# Shaping a minibinder for an SRPBCC family protein

A tryptophan, with its broad indole ring, sits in a loop of this target, an SRPBCC family protein from Hyphomicrobiales. The site around it is built mostly from loops and strands, and the starting binder is a helical protein of 91 residues.

Target sequence: MPEDSLEVAVDASLTPEACFKRFTEGMTGWWPKAYTWSGEALVKISITPKVGGPCSEIGPHGFRSDFGRVLAVHPGKSVRFTWQISMKREPVPDPAMASRVDVRFSEIDADTTRVVLIHSAFANHGEGFEAYRDAMASEQGWPLILDCFNAPA

Starting binder: MKKKKKKKKKIEKKLNKKEFKTLYDVLIAVNRVEINEIFGFEHTEEELEEYIKNIEKILKIVENGPDYEKFKKMKKKIKKKLKKVRKKEKQ

All structures here are computed, and every change in binding is a prediction rather than a measurement. Mutations are always in the binder. Each mutant is made from the running best and compared with it, beginning with the starting binder.

## 1. p.Arg32Ser

Problem: What follows when p.Arg32Ser shortens a side chain in helix 1?

Solution: Predicted affinity decreases sharply. Arg32 forms a salt bridge with target Glu90, hydrogen-bonds to the backbone of Lys88 and lies against Lys88 and Arg89. Serine keeps only the contact with Arg89, presumably lacking the reach and charge for the rest. Nearby hydrogen bonds from binder Asn31 and Asn36 rearrange without making up the loss.

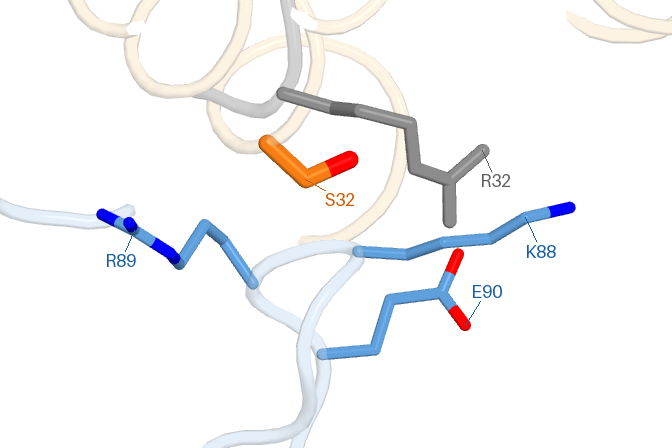
Close-up of p.Arg32Ser, with the old side chain gray, the new one orange, and target Lys88, Arg89 and Glu90 blue. In every panel, a dashed line is a polar contact in that particular model; a bond that most other predictions lack is treated as absent in the text.

## 2. p.Ile38Lys

Problem: How does p.Ile38Lys, further along helix 1, fare?

Solution: It is strongly disfavored by the calculation. Ile38 rests against target Tyr35 and Gln140, whereas the mutant cannot be placed reliably on the target. A charged, flexible lysine is probably a poor substitute for a compact hydrocarbon beside an aromatic ring.

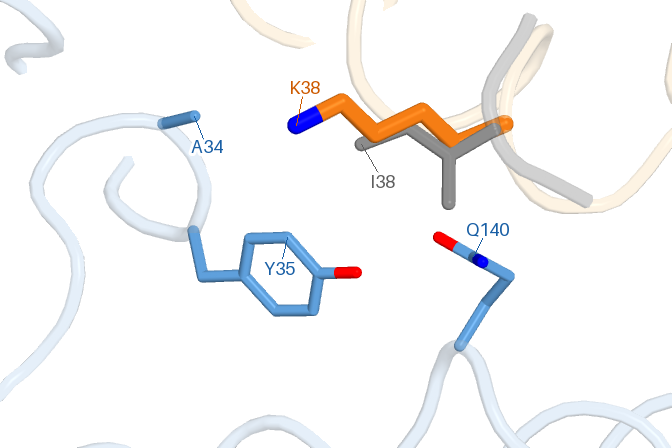
Position 38 in p.Ile38Lys, with target Ala34, Tyr35 and Gln140.

## 3. p.Glu12Asp/p.Asp67Lys

Problem: What does p.Glu12Asp/p.Asp67Lys do, changing the early loop and helix 3 together?

Solution: The pair is predicted to be highly deleterious, and the binding mode becomes uncertain. Glu12 lies against target His61 and hydrogen-bonds to its backbone, while Asp67 grazes Pro60 and His61. Either the shorter acid or the reversed charge could be responsible.

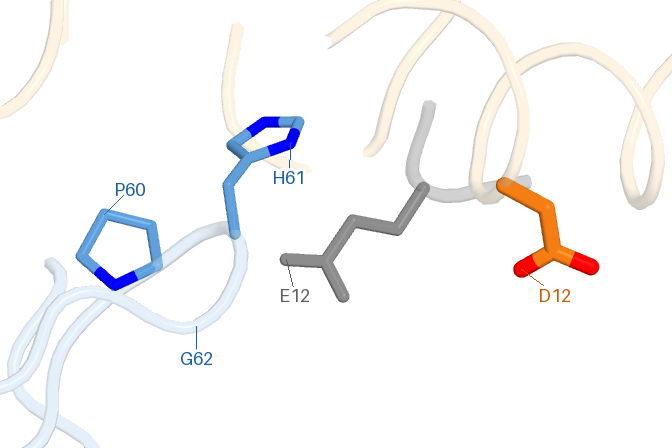
The p.Glu12Asp mutation, laid onto the earlier pose, with target Pro60, His61 and Gly62.

## 4. p.Phe20Asn

Problem: What is the effect of p.Phe20Asn, which replaces a ring in helix 1 with an amide?

Solution: Predicted affinity is essentially unchanged. Phe20 covers target Gly62 and Phe63, and asparagine merely brushes His61, so the ring's packing alone seems to contribute little. The running best stays.

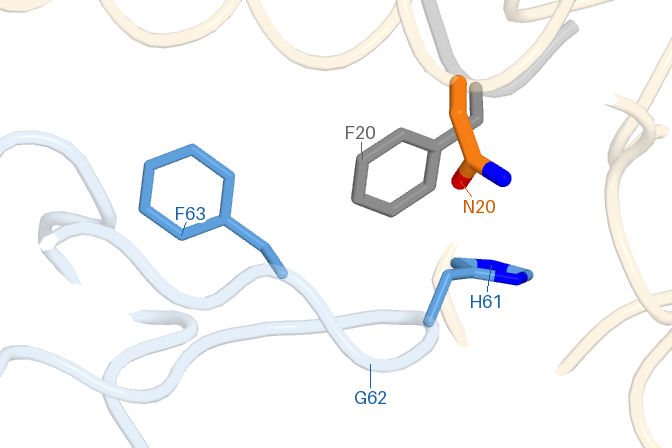
Close-up of p.Phe20Asn beside target His61, Gly62 and Phe63.

## 5. p.Phe20Tyr/p.Glu34Arg

Problem: How does the interface respond to p.Phe20Tyr/p.Glu34Arg, both in helix 1?

Solution: The modelled interface improves, and this mutant becomes the running best. Tyr20 keeps a ring against target Phe63 and adds a hydrogen bond to the backbone of Arg64. Arg34 touches target Ala34, as glutamate did, and also bonds to the backbone of Thr36 and Trp37. Binder Asn31 meanwhile gives up its hydrogen bonds to target Ala34, Thr36 and Arg89.

Both new side chains can donate hydrogen bonds to exposed backbone, a plausible source of the gain, but the credit cannot be divided between them.

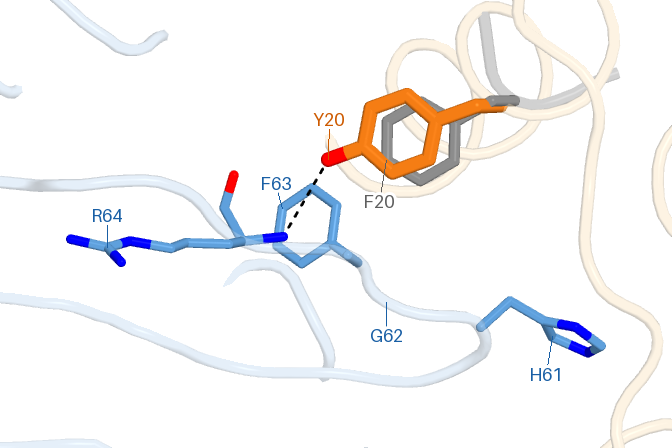
The p.Phe20Tyr mutation, with target His61, Gly62, Phe63 and Arg64.

## 6. p.Tyr20Glu

Problem: What happens when p.Tyr20Glu puts an acid at the same helix 1 position?

Solution: The mutation is predicted to diminish binding. Glutamate makes no lasting contact, giving up both target Phe63 and the Arg64 backbone. Since replacing phenylalanine with asparagine costs little, the lost hydrogen bond or the new charge may matter more than the missing ring.

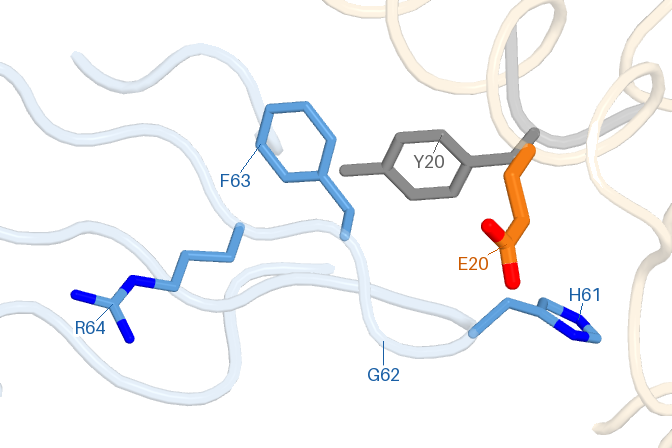
Close-up of p.Tyr20Glu near target His61, Gly62, Phe63 and Arg64.

## 7. p.Leu15His/p.Lys70Met

Problem: What comes of p.Leu15His/p.Lys70Met, in the early loop and helix 3?

Solution: Predicted affinity decreases steeply, and no dependable arrangement of the complex emerges. In the running best, Leu15 touches target His61, and Lys70 touches Ala41, next to the acidic Glu40. The cost could lie in a more polar residue at 15, the lost charge at 70, or both.

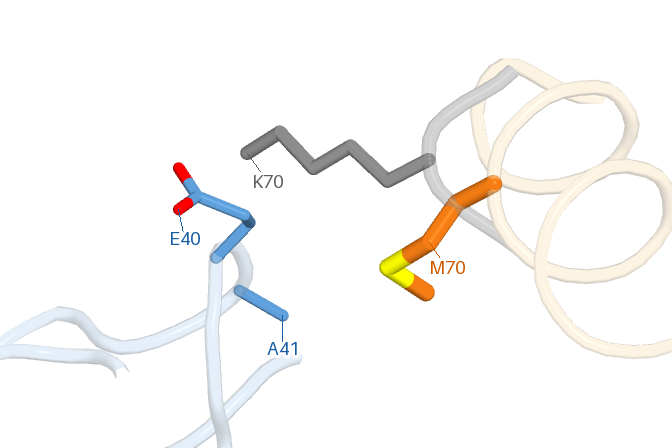
The p.Lys70Met mutation, with target Glu40 and Ala41.

## 8. p.Leu15His/p.Leu23Ser

Problem: How does the same loop mutation fare with a helix 1 partner, in p.Leu15His/p.Leu23Ser?

Solution: The calculation strongly disfavors this pair too, leaving its placement unresolved. Leu15 meets target His61, and Leu23 lightly touches Pro60, His61 and Phe63, so the mutant probably thins the nonpolar cover of this patch. His15 is common to this mutant and the previous one, but is never tested alone.

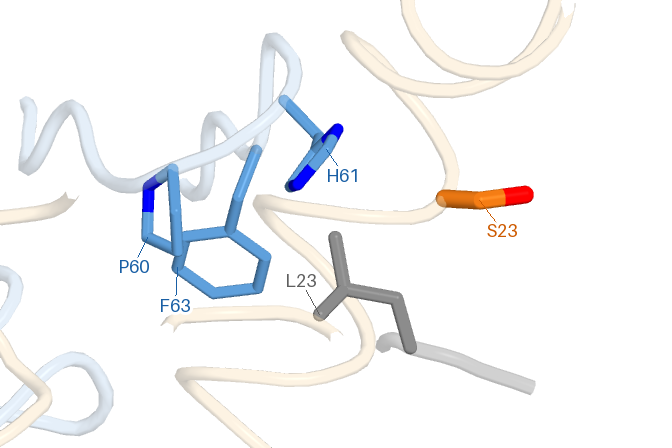
The p.Leu23Ser mutation, laid onto the earlier pose, with target Pro60, His61 and Phe63.

## 9. p.Glu12Leu

Problem: What does p.Glu12Leu change by making a loop residue hydrophobic?

Solution: It is predicted to be neutral and is not carried forward. Leucine still lies against target His61 but cannot make glutamate's hydrogen bond to the backbone, and binder Leu23 settles against Pro60. The bond appears dispensable, at least when packing is preserved.

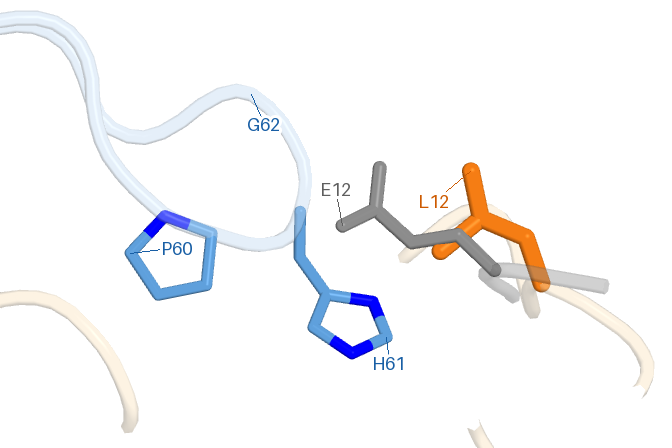
Close-up of p.Glu12Leu with target Pro60, His61 and Gly62.

## 10. p.Glu12His/p.Leu23Glu

Problem: What is the result of p.Glu12His/p.Leu23Glu, in the early loop and helix 1?

Solution: The modelled interface deteriorates badly, with no trustworthy pose. Glu12 normally meets target His61, and Leu23 skirts Pro60, His61 and Phe63. Position 12 tolerates leucine, so suspicion leans toward the charge placed beside this largely nonpolar patch, though the histidine is not cleared.

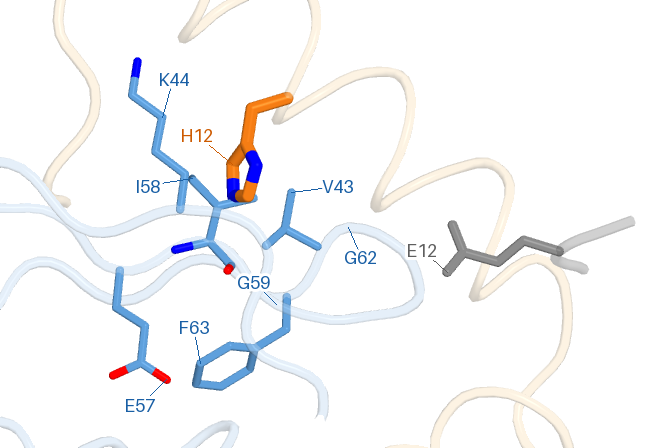
The p.Glu12His mutation, laid onto the earlier pose, with target residues including Glu57, Gly59, Gly62 and Phe63.

## 11. p.Lys13Gly/p.Leu15Phe

Problem: How do the two loop mutations p.Lys13Gly/p.Leu15Phe perform?

Solution: They are predicted to diminish binding greatly, and the mutant's position is uncertain. Lys13 hydrogen-bonds to target His61 through its own backbone, and Leu15 sits against the same residue. Glycine retains the backbone groups but may loosen the loop, while phenylalanine may crowd the histidine.

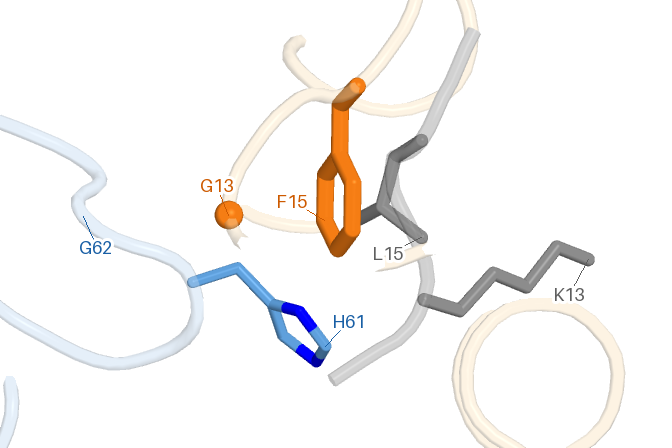
Close-up of p.Lys13Gly/p.Leu15Phe with target His61 and Gly62.

## 12. p.Leu27Ile/p.Arg34Leu

Problem: What follows from p.Leu27Ile/p.Arg34Leu, two turns apart in helix 1?

Solution: A large decrease in affinity is predicted, with no reliable docking. Leu27 fits against target Pro60 and Phe63, and isoleucine, which branches nearer the backbone, may fit less well. Leucine at 34 cannot supply arginine's hydrogen bonds to target Thr36 and Trp37. The two effects are not separated.

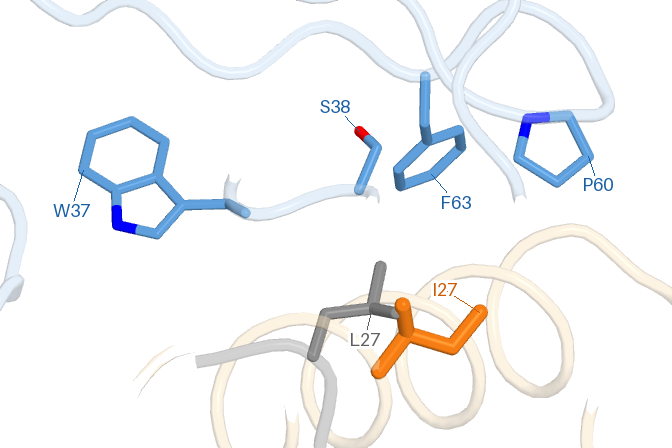
The p.Leu27Ile mutation among target Trp37, Ser38, Pro60 and Phe63.

## 13. p.Arg34Lys

Problem: What happens when p.Arg34Lys exchanges one basic side chain for another in helix 1?

Solution: Predicted affinity decreases. Lysine keeps the hydrogen bond to the backbone of target Thr36 but loses the bond to Trp37 and the contact with Ala34. Charge alone seems insufficient: arginine's broad guanidinium group can span neighboring backbone acceptors more readily.

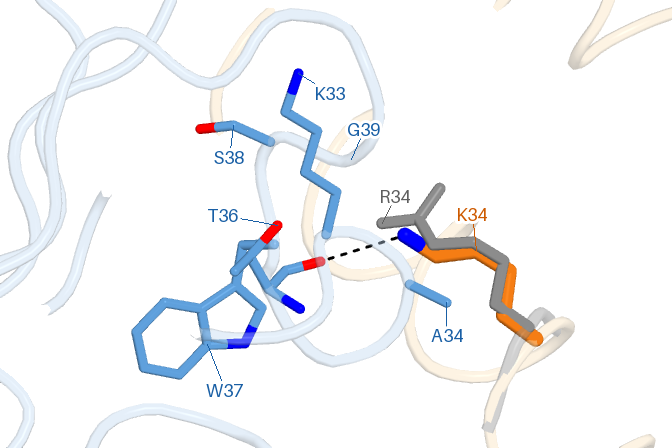
Close-up of p.Arg34Lys with target residues including Ala34, Thr36 and Trp37.

## 14. p.Asn31Ser/p.Phe39Arg

Problem: How does p.Asn31Ser/p.Phe39Arg, in the middle and at the end of helix 1, turn out?

Solution: It is predicted to be severely deleterious, and the complex is poorly defined. Asn31 rests on target Trp37, and Phe39 on Ala135, Gln140 and Gly141. Serine may be too small for the first site, and arginine too polar for the second. Either could explain the result.

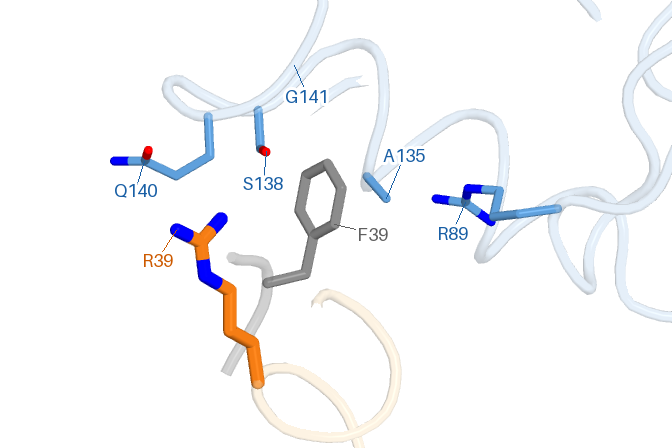
The p.Phe39Arg mutation, laid onto the earlier pose, with target Arg89, Ala135, Ser138, Gln140 and Gly141.

## 15. p.Asn31Met

Problem: What does p.Asn31Met do, with a longer, nonpolar side chain in helix 1?

Solution: The modelled interface deteriorates markedly. Asn31 lies against target Trp37, but methionine finds no stable partner. The binder shifts, and its Lys70 leaves target Ala41. Although methionine often suits aromatic neighbors, this spot seems to need asparagine's compact shape or polarity.

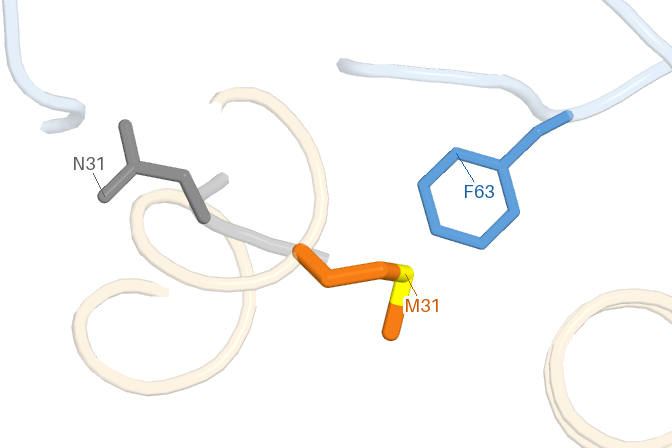
Close-up of p.Asn31Met, with the old binder laid onto the new pose, and target Phe63.

## 16. p.Asp67Arg

Problem: What is the effect of reversing a charge in helix 3 with p.Asp67Arg?

Solution: The calculation heavily disfavors it. Asp67 touches target Pro60 in the running best, while arginine makes no persistent contact and the binder moves. Binder Glu12 and Lys13 lose target His61, and Lys17 and Tyr20 pick up new contacts across Pro60, His61 and Phe63. Together with the earlier Lys67 mutant, this suggests that a long, positive side chain is unsuitable here.

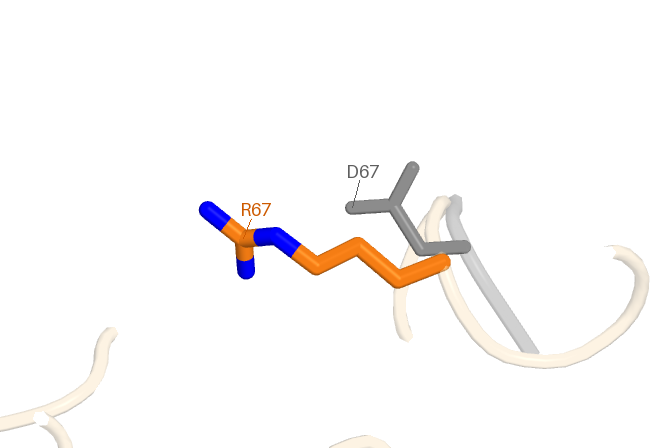
Close-up of p.Asp67Arg, with the old binder laid onto the new pose and no target residue near enough to draw.

## 17. p.Glu12Gly/p.Tyr24Asp

Problem: What comes of p.Glu12Gly/p.Tyr24Asp, in the early loop and helix 1?

Solution: Predicted affinity decreases drastically, and the binder has no convincing placement. Glycine removes the side chain that meets target His61, and aspartate puts a charge where Tyr24 lies against Phe63. Both plausibly cost packing, in unknown proportions.

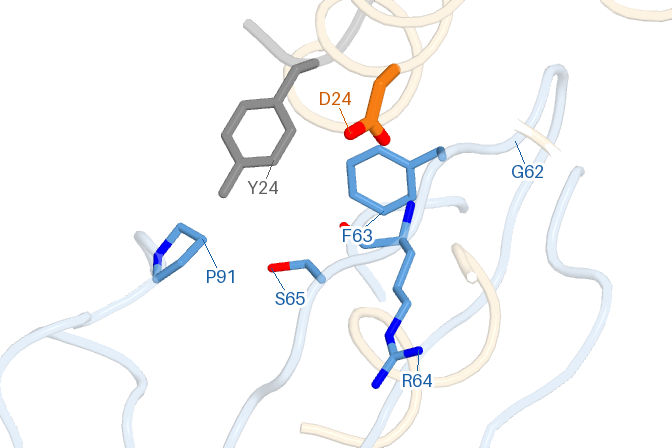
The p.Tyr24Asp mutation, laid onto the earlier pose, with target Gly62, Phe63, Arg64, Ser65 and Pro91.

## 18. p.Lys77Val

Problem: How does p.Lys77Val, further along helix 3, fare?

Solution: It is predicted to boost binding and becomes the running best. Neither lysine nor valine has a sustained contact with the target, although binder Leu27 gains one with target Trp37. The effect may be indirect, through the binder's own packing, but the contacts do not establish a cause.

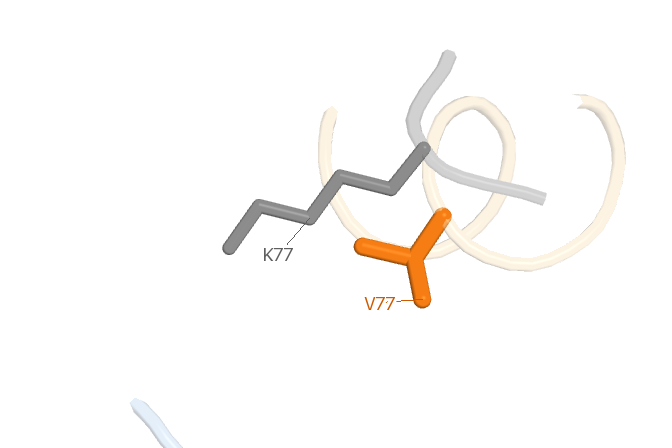
Close-up of p.Lys77Val, with no target residue near enough to draw.

## The resulting design

The best design overall carries p.Phe20Tyr/p.Glu34Arg/p.Lys77Val. Its predicted affinity is far higher than that of the starting binder, and its interface is modelled with confidence.

Final binder: MKKKKKKKKKIEKKLNKKEYKTLYDVLIAVNRVRINEIFGFEHTEEELEEYIKNIEKILKIVENGPDYEKFKKMKKVIKKKLKKVRKKEKQ

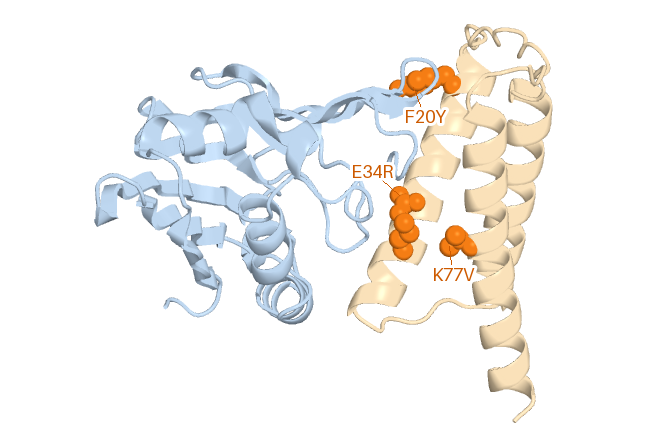
The whole final complex, with the target pale blue, the binder pale orange and the side chains that differ from the start as orange spheres.

## What this target wants

The predictions favor an interface carried by helix 1, with nonpolar side chains against the target's rings. Binder Leu23, Tyr24, Leu27 and Ile28 cover the patch formed by target Trp37, Pro60, Phe63 and Pro91, while Ile35, Ile38 and Phe39 gather around target Tyr35. Of these, only Ile38 is tested alone, and Ile28 and Ile35 are not varied.

Among polar contacts, they favor donors that reach the target's backbone: Tyr20 to Arg64, Arg34 to Thr36 and Trp37, and Arg32 to Lys88, with its salt bridge to Glu90. They also favor compact Asn31 beside target Trp37, Asp67 in helix 3, and valine over lysine at 77, away from the interface. Against target His61, position 12 accepts glutamate or leucine, and the supporting Lys13 and Leu15 are best kept, on the evidence of paired mutants.

The calculations argue against shortening either arginine, an acid at 20, methionine at 31, and a positive charge at 38 or 67. Less directly, they also disfavor charged or small polar replacements at 23, 24 and 39.